Student: The target is a CopG family ribbon-helix-helix protein from Alphaproteobacteria: MAKSATLTLRVSQELKEKLGRYAEQTQRSPSAVAERGLEAFLDREMEMQIAIDAALDDFEHGRVVPHEEAMRQIQATIDKHRKTV

The starting design is a 68-residue minibinder: SMSPYEILYESFDEALKKIGPYPSPSLLKSVFKLAREAVEASGDEEAFEEVVSEIEEILKRVKEKLEQ

This is the structural model for those sequences.
């Protein structure tokens, strides 16, 4: 038993209809779709806000990396994880 | 003619130039995480586009804050 809380929301009619259509198309319950969507949104927003605040703090204190070094590191990340076809 | 990996690299290059010549280490940490996610999503066009959209949103918000 993983669930320990209930959430009740008033939503627009349009949103309710979209939720129902997507749930039907994907053969999921509306509550499962809503829970996953809310979780994904909150996780993304919280991670994004943390990253933005940290970036602004770096800029304010002169902590920067040359563009060429950044691109070398990005290329290395891509190479490390790319899949061979 | 460009592979998904080349498109990703060029997208990061263009996006980082919008912030300035010296991106911050903390921003790069987030960009590296998204780059890994984009590589892992290769072959899934919808997931790949979602990651690119996240990169664009982060940069948009940083730029807005810096311009204040």
């Amino acid at each position: 038993m993983a669930k320990s809380a209930t959430l009740t929301l008033r939503v627009s009619q349009e949103l309710k209809e979209k939720l129902g259509r997507y749930a039907e198309q994907t053969q999921r319950s509306p509550s499962a779709v809503a829970e996953r969507g809310l979780e994904a949104f909150l996780d993304r927003e919280m991670e994004m806000q943390i990253a933005i605040d940290a970036a602004l703090d770096d800029f304010e204190h002169g902590r920067v990396v040359p563009h060429e070094e950044a691109m070398r590191q990005i290329q290395a990340t891509i190479d490390k994880h790319r899949k061979t076809v | 003619s460009m592979s998904p990996y080349e498109i990703l690299y060029e997208s990061f290059d263009e996006a980082l130039k919008k912030i300035g010549p010296y991106p911050s280490p903390s921003l790069l940490k987030s960009v590296f995480k998204l780059a890994r996610e984009a590589v892992e999503a290769s072959g899934d066009e919808e997931a790949f586009e979602e990651v690119v959209s996240e990169i664009e949103e982060i940069l948009k918000r940083v730029k807005e804050k810096l311009e204040q």

How does it sit?

Tutor: Its first helix lies along the target from His67 to Lys83, and the following loop meets target residues Asp58 to His67. Helix 2 spans two target helices, while helix 3 covers the target's Met48, Ile52, Leu56 and Phe59. All structures and outcomes here are computed, with no experimental confirmation.

Student: With leucine in place of Tyr5 and phenylalanine in place of Leu66, is the binder tighter or looser?

Tutor: Looser, by prediction. Tyr5 normally rests on the target's Ile78 and Arg82, and Leu66 on its Leu56 and Phe59. This variant cannot be placed reliably, so its contacts offer no explanation.

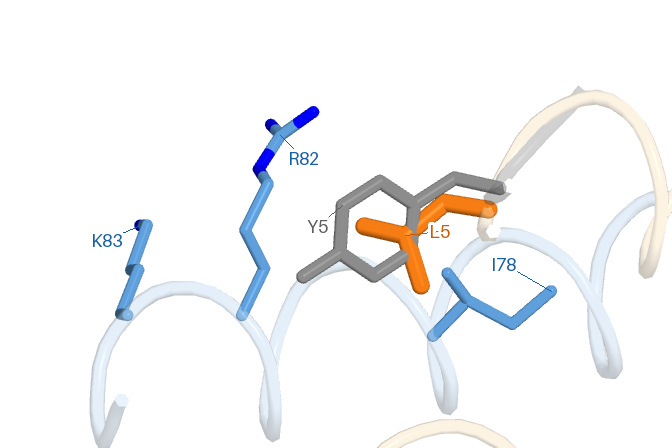
Leucine (orange) in place of Tyr5 (gray), with target residues Ile78, Arg82 and Lys83 (blue). Each close-up shows one of several predicted models, with close polar atoms joined by dashes; a bond that most other predictions lack is treated as absent in the text.

Student: Is aspartate in place of Ser30 better, worse or equivalent?

Tutor: Equivalent in predicted binding. Aspartate sits more fully against the target's Ala51 from helix 2, to no evident benefit. Only improvements carry forward, so the start remains the working design.

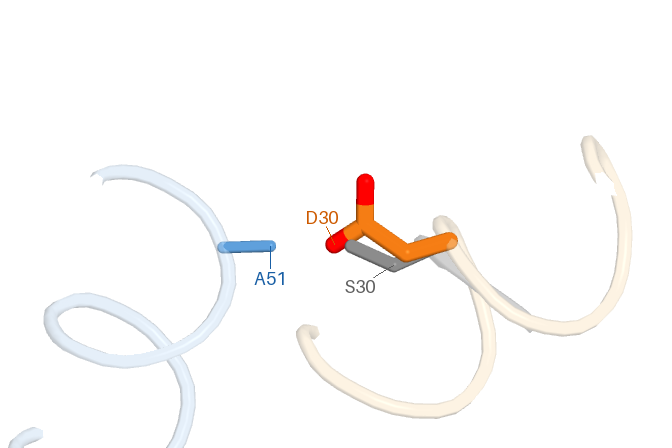
Aspartate in place of Ser30, beside target Ala51.

Student: Is binding worse with isoleucine in place of Val31 and asparagine in place of Arg36?

Tutor: No, it's predicted to be comparable. Isoleucine only grazes the target's Ile74, and the shorter asparagine leaves its His81 and brushes Thr77. A new contact between binder Leu27 and target Ala55 may compensate.

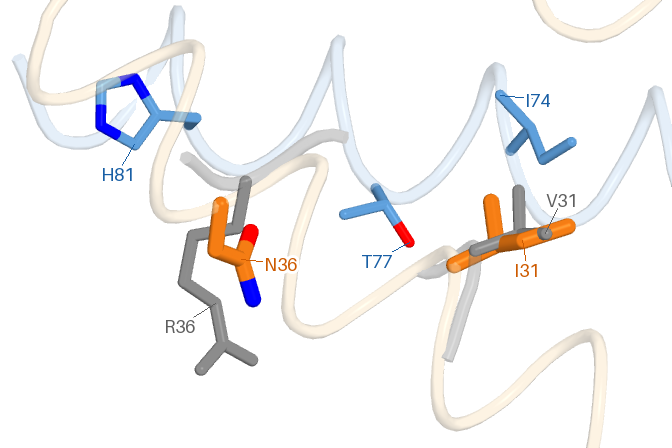
Isoleucine in place of Val31 and asparagine in place of Arg36, near target Ile74, Thr77 and His81.

Student: Is glutamate in place of Phe32 likely to gain or lose affinity?

Tutor: A gain is predicted, and the edit enters the working design. This helix 2 position keeps the target's Gln73 but releases its Ile74, while binder Leu28 now reaches both. Removing the ring plausibly lets that leucine settle in.

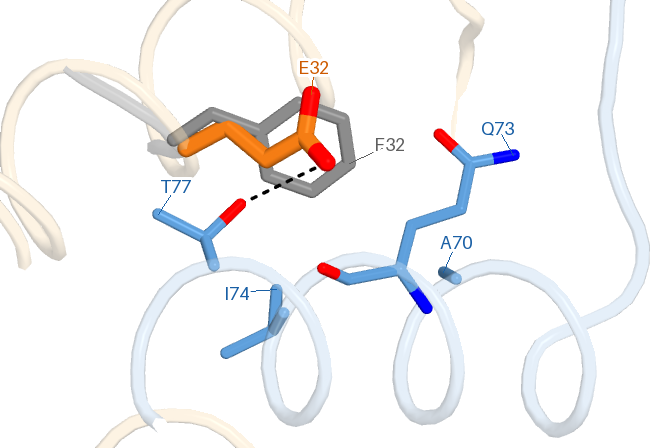
Glutamate in place of Phe32, near target Gln73 and Ile74.

Student: Do lysine in place of Ser24 and tryptophan in place of Pro25 make a stronger partner?

Tutor: No, a far weaker one, as modelled. Serine hydrogen-bonds to the target's Asp58, and proline nestles against its Asp58 and Arg63 through Val65. Lysine instead meets target Val65, tryptophan only skims Asp58, and a backbone bond to target His67 disappears. The loop seems to shift, though neither edit can be blamed alone.

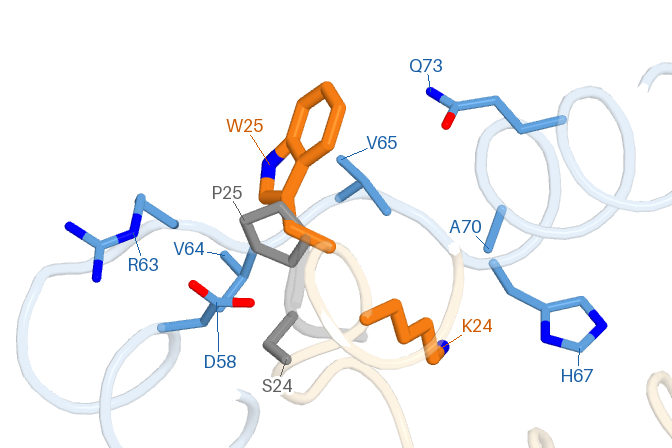
Lysine in place of Ser24 and tryptophan in place of Pro25, near target Asp58, Arg63, Val64 and Val65.

Student: Where does the variant with lysine in place of Glu50 and glutamate in place of Leu66 land?

Tutor: On par with the working design, by prediction. In helix 3, position 50 has no lasting target contact either way. Glutamate loses most of leucine's packing on the target's Leu56 and Phe59, which suggests that packing is dispensable.

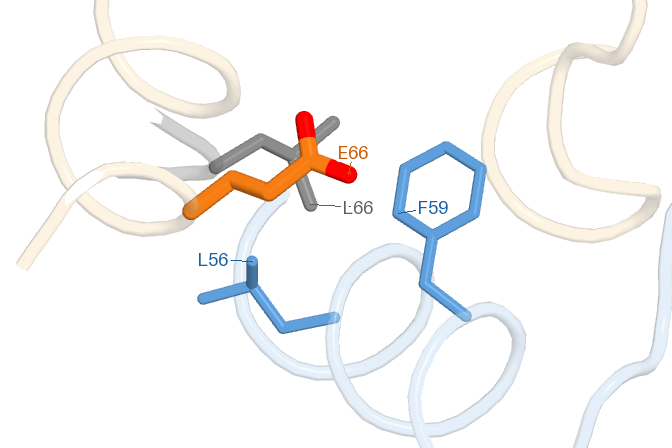
Glutamate in place of Leu66, beside target Leu56 and Phe59.

Student: Is binding tighter or looser with lysine in place of Ser26?

Tutor: Neither; predicted affinity matches. At the start of helix 2, the backbone hydrogen bond to the target's Asp58 survives, while the side-chain one goes. Lysine lies against that aspartate, but also near the target's like-charged Arg63.

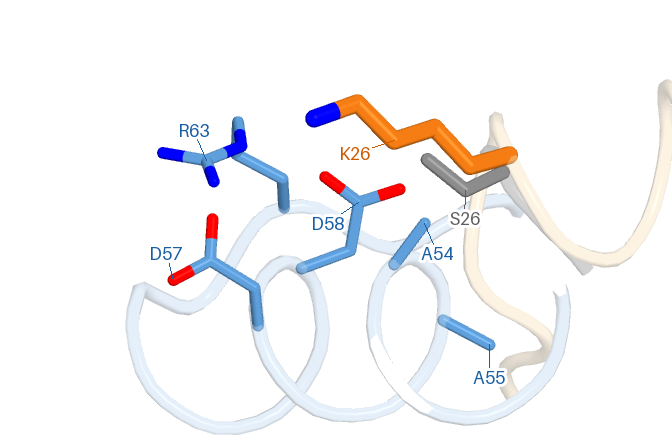
Lysine in place of Ser26, near target Ala54, Asp58 and Arg63.

Student: How does valine in place of Arg61 rate: better, worse or equivalent?

Tutor: Equivalent, as computed. Helix 3 loses a salt bridge to the target's Glu45 and contact with its Met48, but retains Ile52. Salt bridges often add little where water competes for the charges.

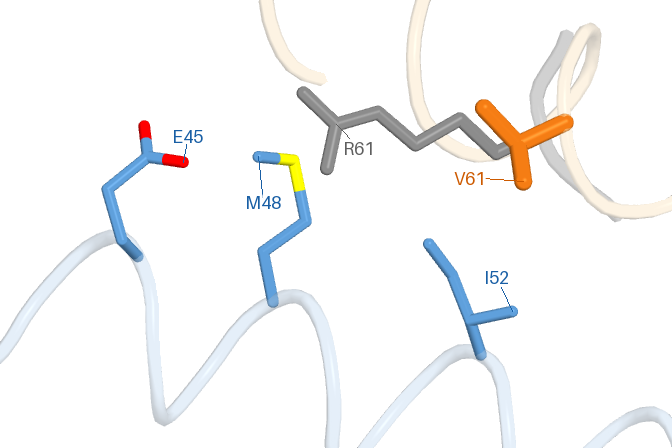
Valine in place of Arg61, near target Glu45, Met48 and Ile52.

Student: Does serine in place of Tyr9 bind worse?

Tutor: No, the predictions are comparable. The helix 1 ring lies on the target's Met71 and Gln75, and serine trades that packing for a hydrogen bond to Gln75.

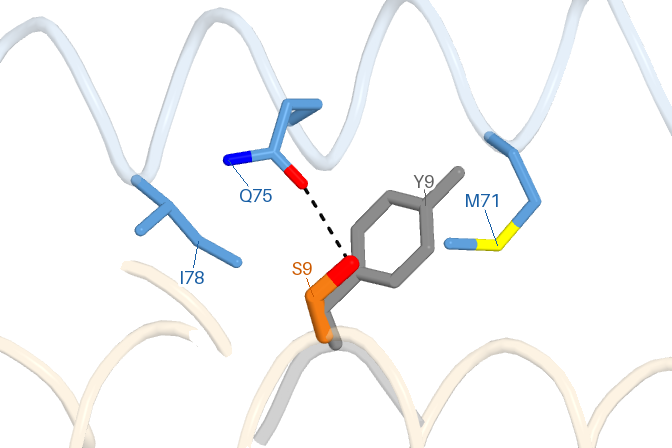
Serine in place of Tyr9, near target Met71 and Gln75.

Student: Should phenylalanine in place of Leu66, alone, gain or lose affinity?

Tutor: It's expected to lose affinity. The ring keeps the target's Phe59 but drops its Leu56, while binder Ile19 and Val62 lose Phe59 and Pro21 loses its backbone bond to target His67. Since glutamate is tolerated here, disruptive bulk is the likelier cause than lost packing.

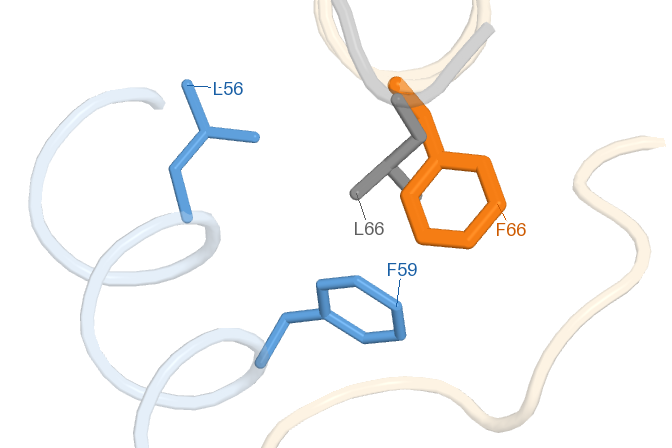
Phenylalanine in place of Leu66, beside target Leu56 and Phe59.

Student: Does arginine in place of Tyr9 give the target a stronger partner?

Tutor: No, an equivalent one in the prediction. Arginine leans on the target's Met71 and hydrogen-bonds to its Gln75. Quite different side chains apparently serve here.

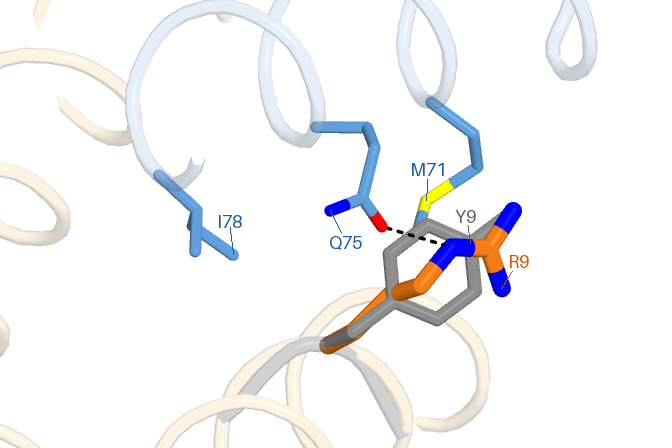
Arginine in place of Tyr9, near target Met71 and Gln75.

Student: Where does tyrosine in place of Phe12 land?

Tutor: Below the working design in predicted binding. Both rings reach from helix 1 to the target's Ile74, so the contacts don't explain it. Perhaps the hydroxyl is costly to bury in nonpolar surroundings.

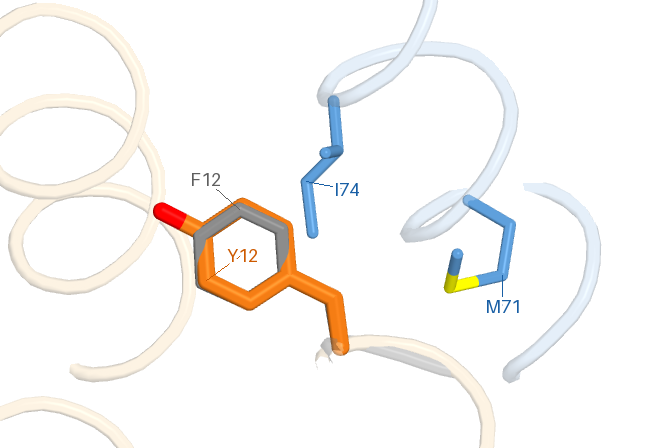
Tyrosine in place of Phe12, near target Met71 and Ile74.

Student: Is phenylalanine in place of Leu8 tighter or looser?

Tutor: Looser, as modelled. Either residue touches the target's Ile78, but binder Tyr5 loses its hydrogen bond to the target's Lys83 backbone. The larger ring may nudge this end of helix 1 aside.

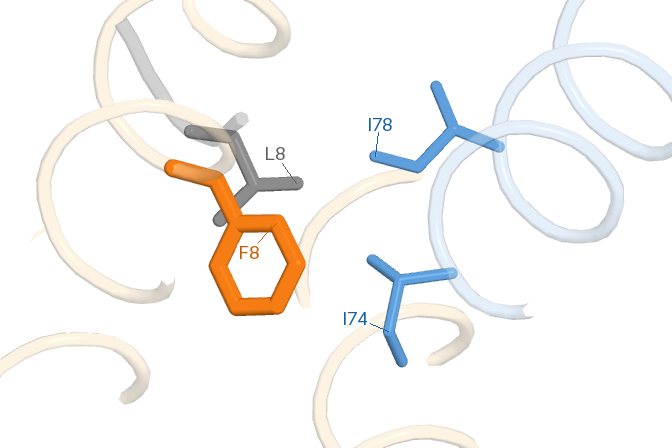
Phenylalanine in place of Leu8, near target Ile74 and Ile78.

Student: Evaluate lysine in place of Ser30 with phenylalanine in place of Ile58.

Tutor: A better binder by prediction, and both edits join the working design. Isoleucine reaches only the target's Met48, whereas phenylalanine spreads from helix 3 over its Met48, Ala51 and Ile52. Lysine also settles on Ala51. Fuller coverage of this nonpolar patch probably helps, though the edits' shares are unknown.

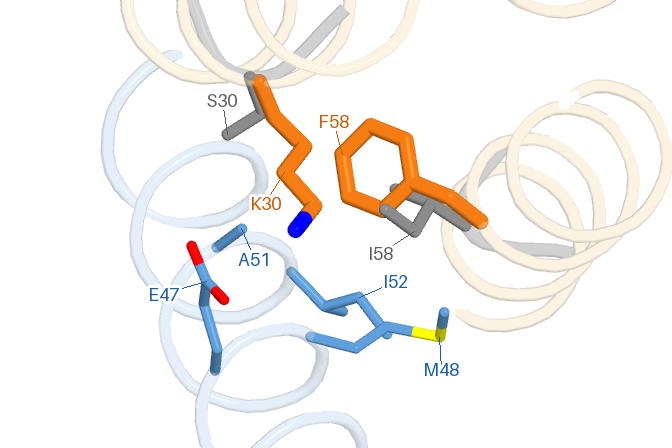
Lysine in place of Ser30 and phenylalanine in place of Ile58, near target Met48, Ala51 and Ile52.

Student: Is binding worse with glutamate in place of Leu16 and tryptophan in place of Glu54?

Tutor: Yes, it's predicted to be worse. Glutamate gains a hydrogen bond to the target's His67, but puts charge where leucine brushes its nonpolar Met71 and Ile74. Tryptophan gains target Ala51 and forfeits a salt bridge to Arg44. Either edit could be responsible.

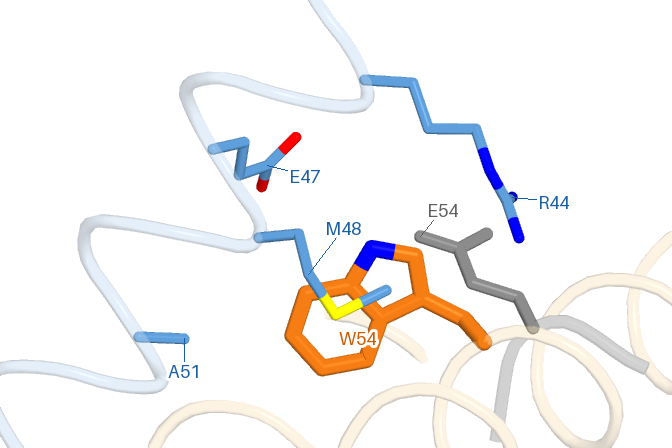
Tryptophan in place of Glu54, near target Arg44, Met48 and Ala51.

Student: Would histidine in place of Tyr9 and tyrosine in place of Phe58 gain or lose affinity?

Tutor: Likely neither; predicted affinity holds. Histidine keeps the target's Met71 and hydrogen-bonds to its Gln75. Tyrosine covers the same patch as phenylalanine, and a bond to the target's Ala51 backbone may satisfy its hydroxyl.

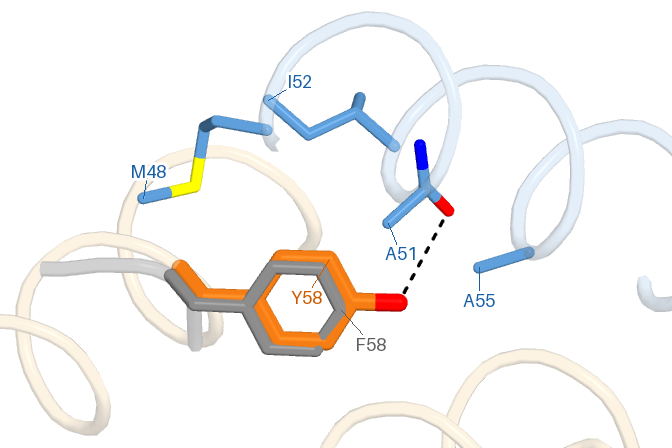
Tyrosine in place of Phe58, near target Met48, Ala51 and Ile52.

Student: Do asparagine in place of Lys17 and tyrosine in place of Pro25 make a stronger partner?

Tutor: No, an equivalent one, as computed. Asparagine still meets the target's His67. Tyrosine leaves target Asp58 but, unlike the earlier tryptophan, stays against Arg63 through Val65 and adds a backbone bond to Arg63.

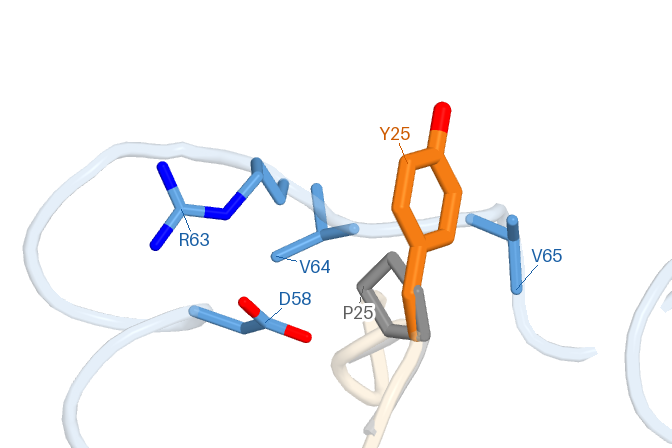
Tyrosine in place of Pro25, near target Asp58, Arg63, Val64 and Val65.

Student: Where does tryptophan in place of Tyr5, with methionine in place of Asp13, land?

Tutor: Below the working design, by prediction. Tryptophan keeps the target's Arg82 but loses its Ile78 and the Lys83 hydrogen bond. Methionine keeps target Met71 but loses the bond to His67. Helix 1 thus gives up two polar links, and either may matter.

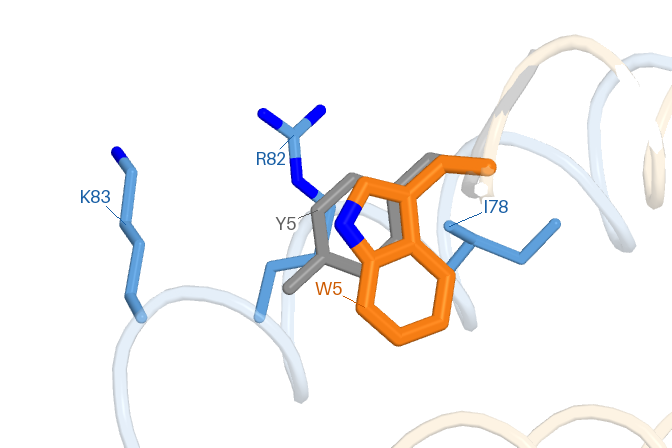
Tryptophan in place of Tyr5, near target Ile78, Arg82 and Lys83.

Student: Is binding tighter or looser with isoleucine in place of Phe12 and threonine in place of Ile19?

Tutor: Tighter, as predicted, and both edits are kept. Isoleucine touches the target's Met71 as well as its Ile74, while threonine gives up a faint contact with target Phe59. Binder Leu16 and Pro21 also gain packing. A compact nonpolar residue may fit position 12 better, but its effect isn't isolated.

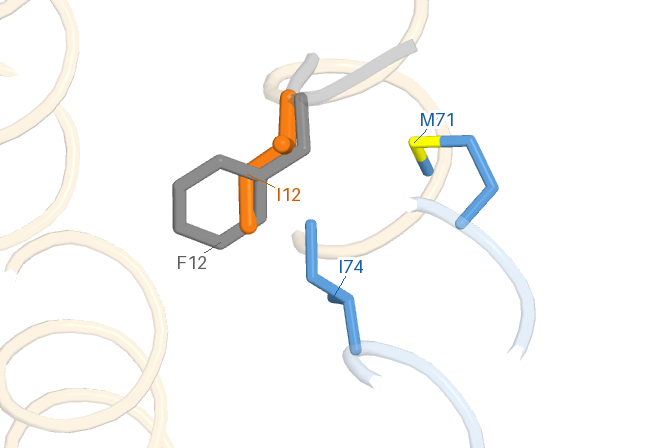
Isoleucine in place of Phe12, near target Met71 and Ile74.

Student: Which design is best overall?

Tutor: The one carrying Ile12, Thr19, Lys30, Glu32 and Phe58. It has a confidently modelled interface and is predicted to bind far better than the start: SMSPYEILYESIDEALKKTGPYPSPSLLKKVEKLAREAVEASGDEEAFEEVVSEIEEFLKRVKEKLEQ

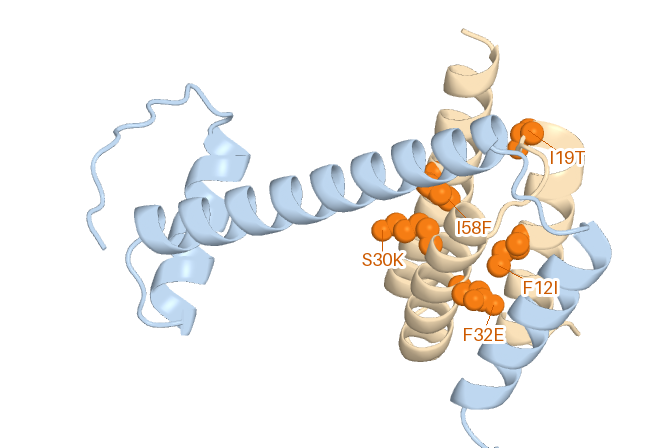
The final complex, with the target pale blue, the binder pale orange and side chains that differ from the start as orange spheres.

Student: What does this target want from a binder?

Tutor: The predictions favor nonpolar cover on two patches: an aromatic ring at binder position 58 over the target's Met48, Ala51 and Ile52, and isoleucine at 12 against its Met71 and Ile74. Those gains come paired with Lys30 and Thr19, respectively. They also favor glutamate over phenylalanine at 32, with Leu28 packing nearby.

They support keeping the binder's polar links through Tyr5, Asp13 and Glu54, and a loop that fits closely through Ser24 and Pro25, although that evidence comes from paired edits and tyrosine can serve at 25. Positions 9, 26 and 61 are forgiving. The edits to avoid are phenylalanine at 8 or 66, tyrosine at 12 and, above all, lysine at 24 together with tryptophan at 25.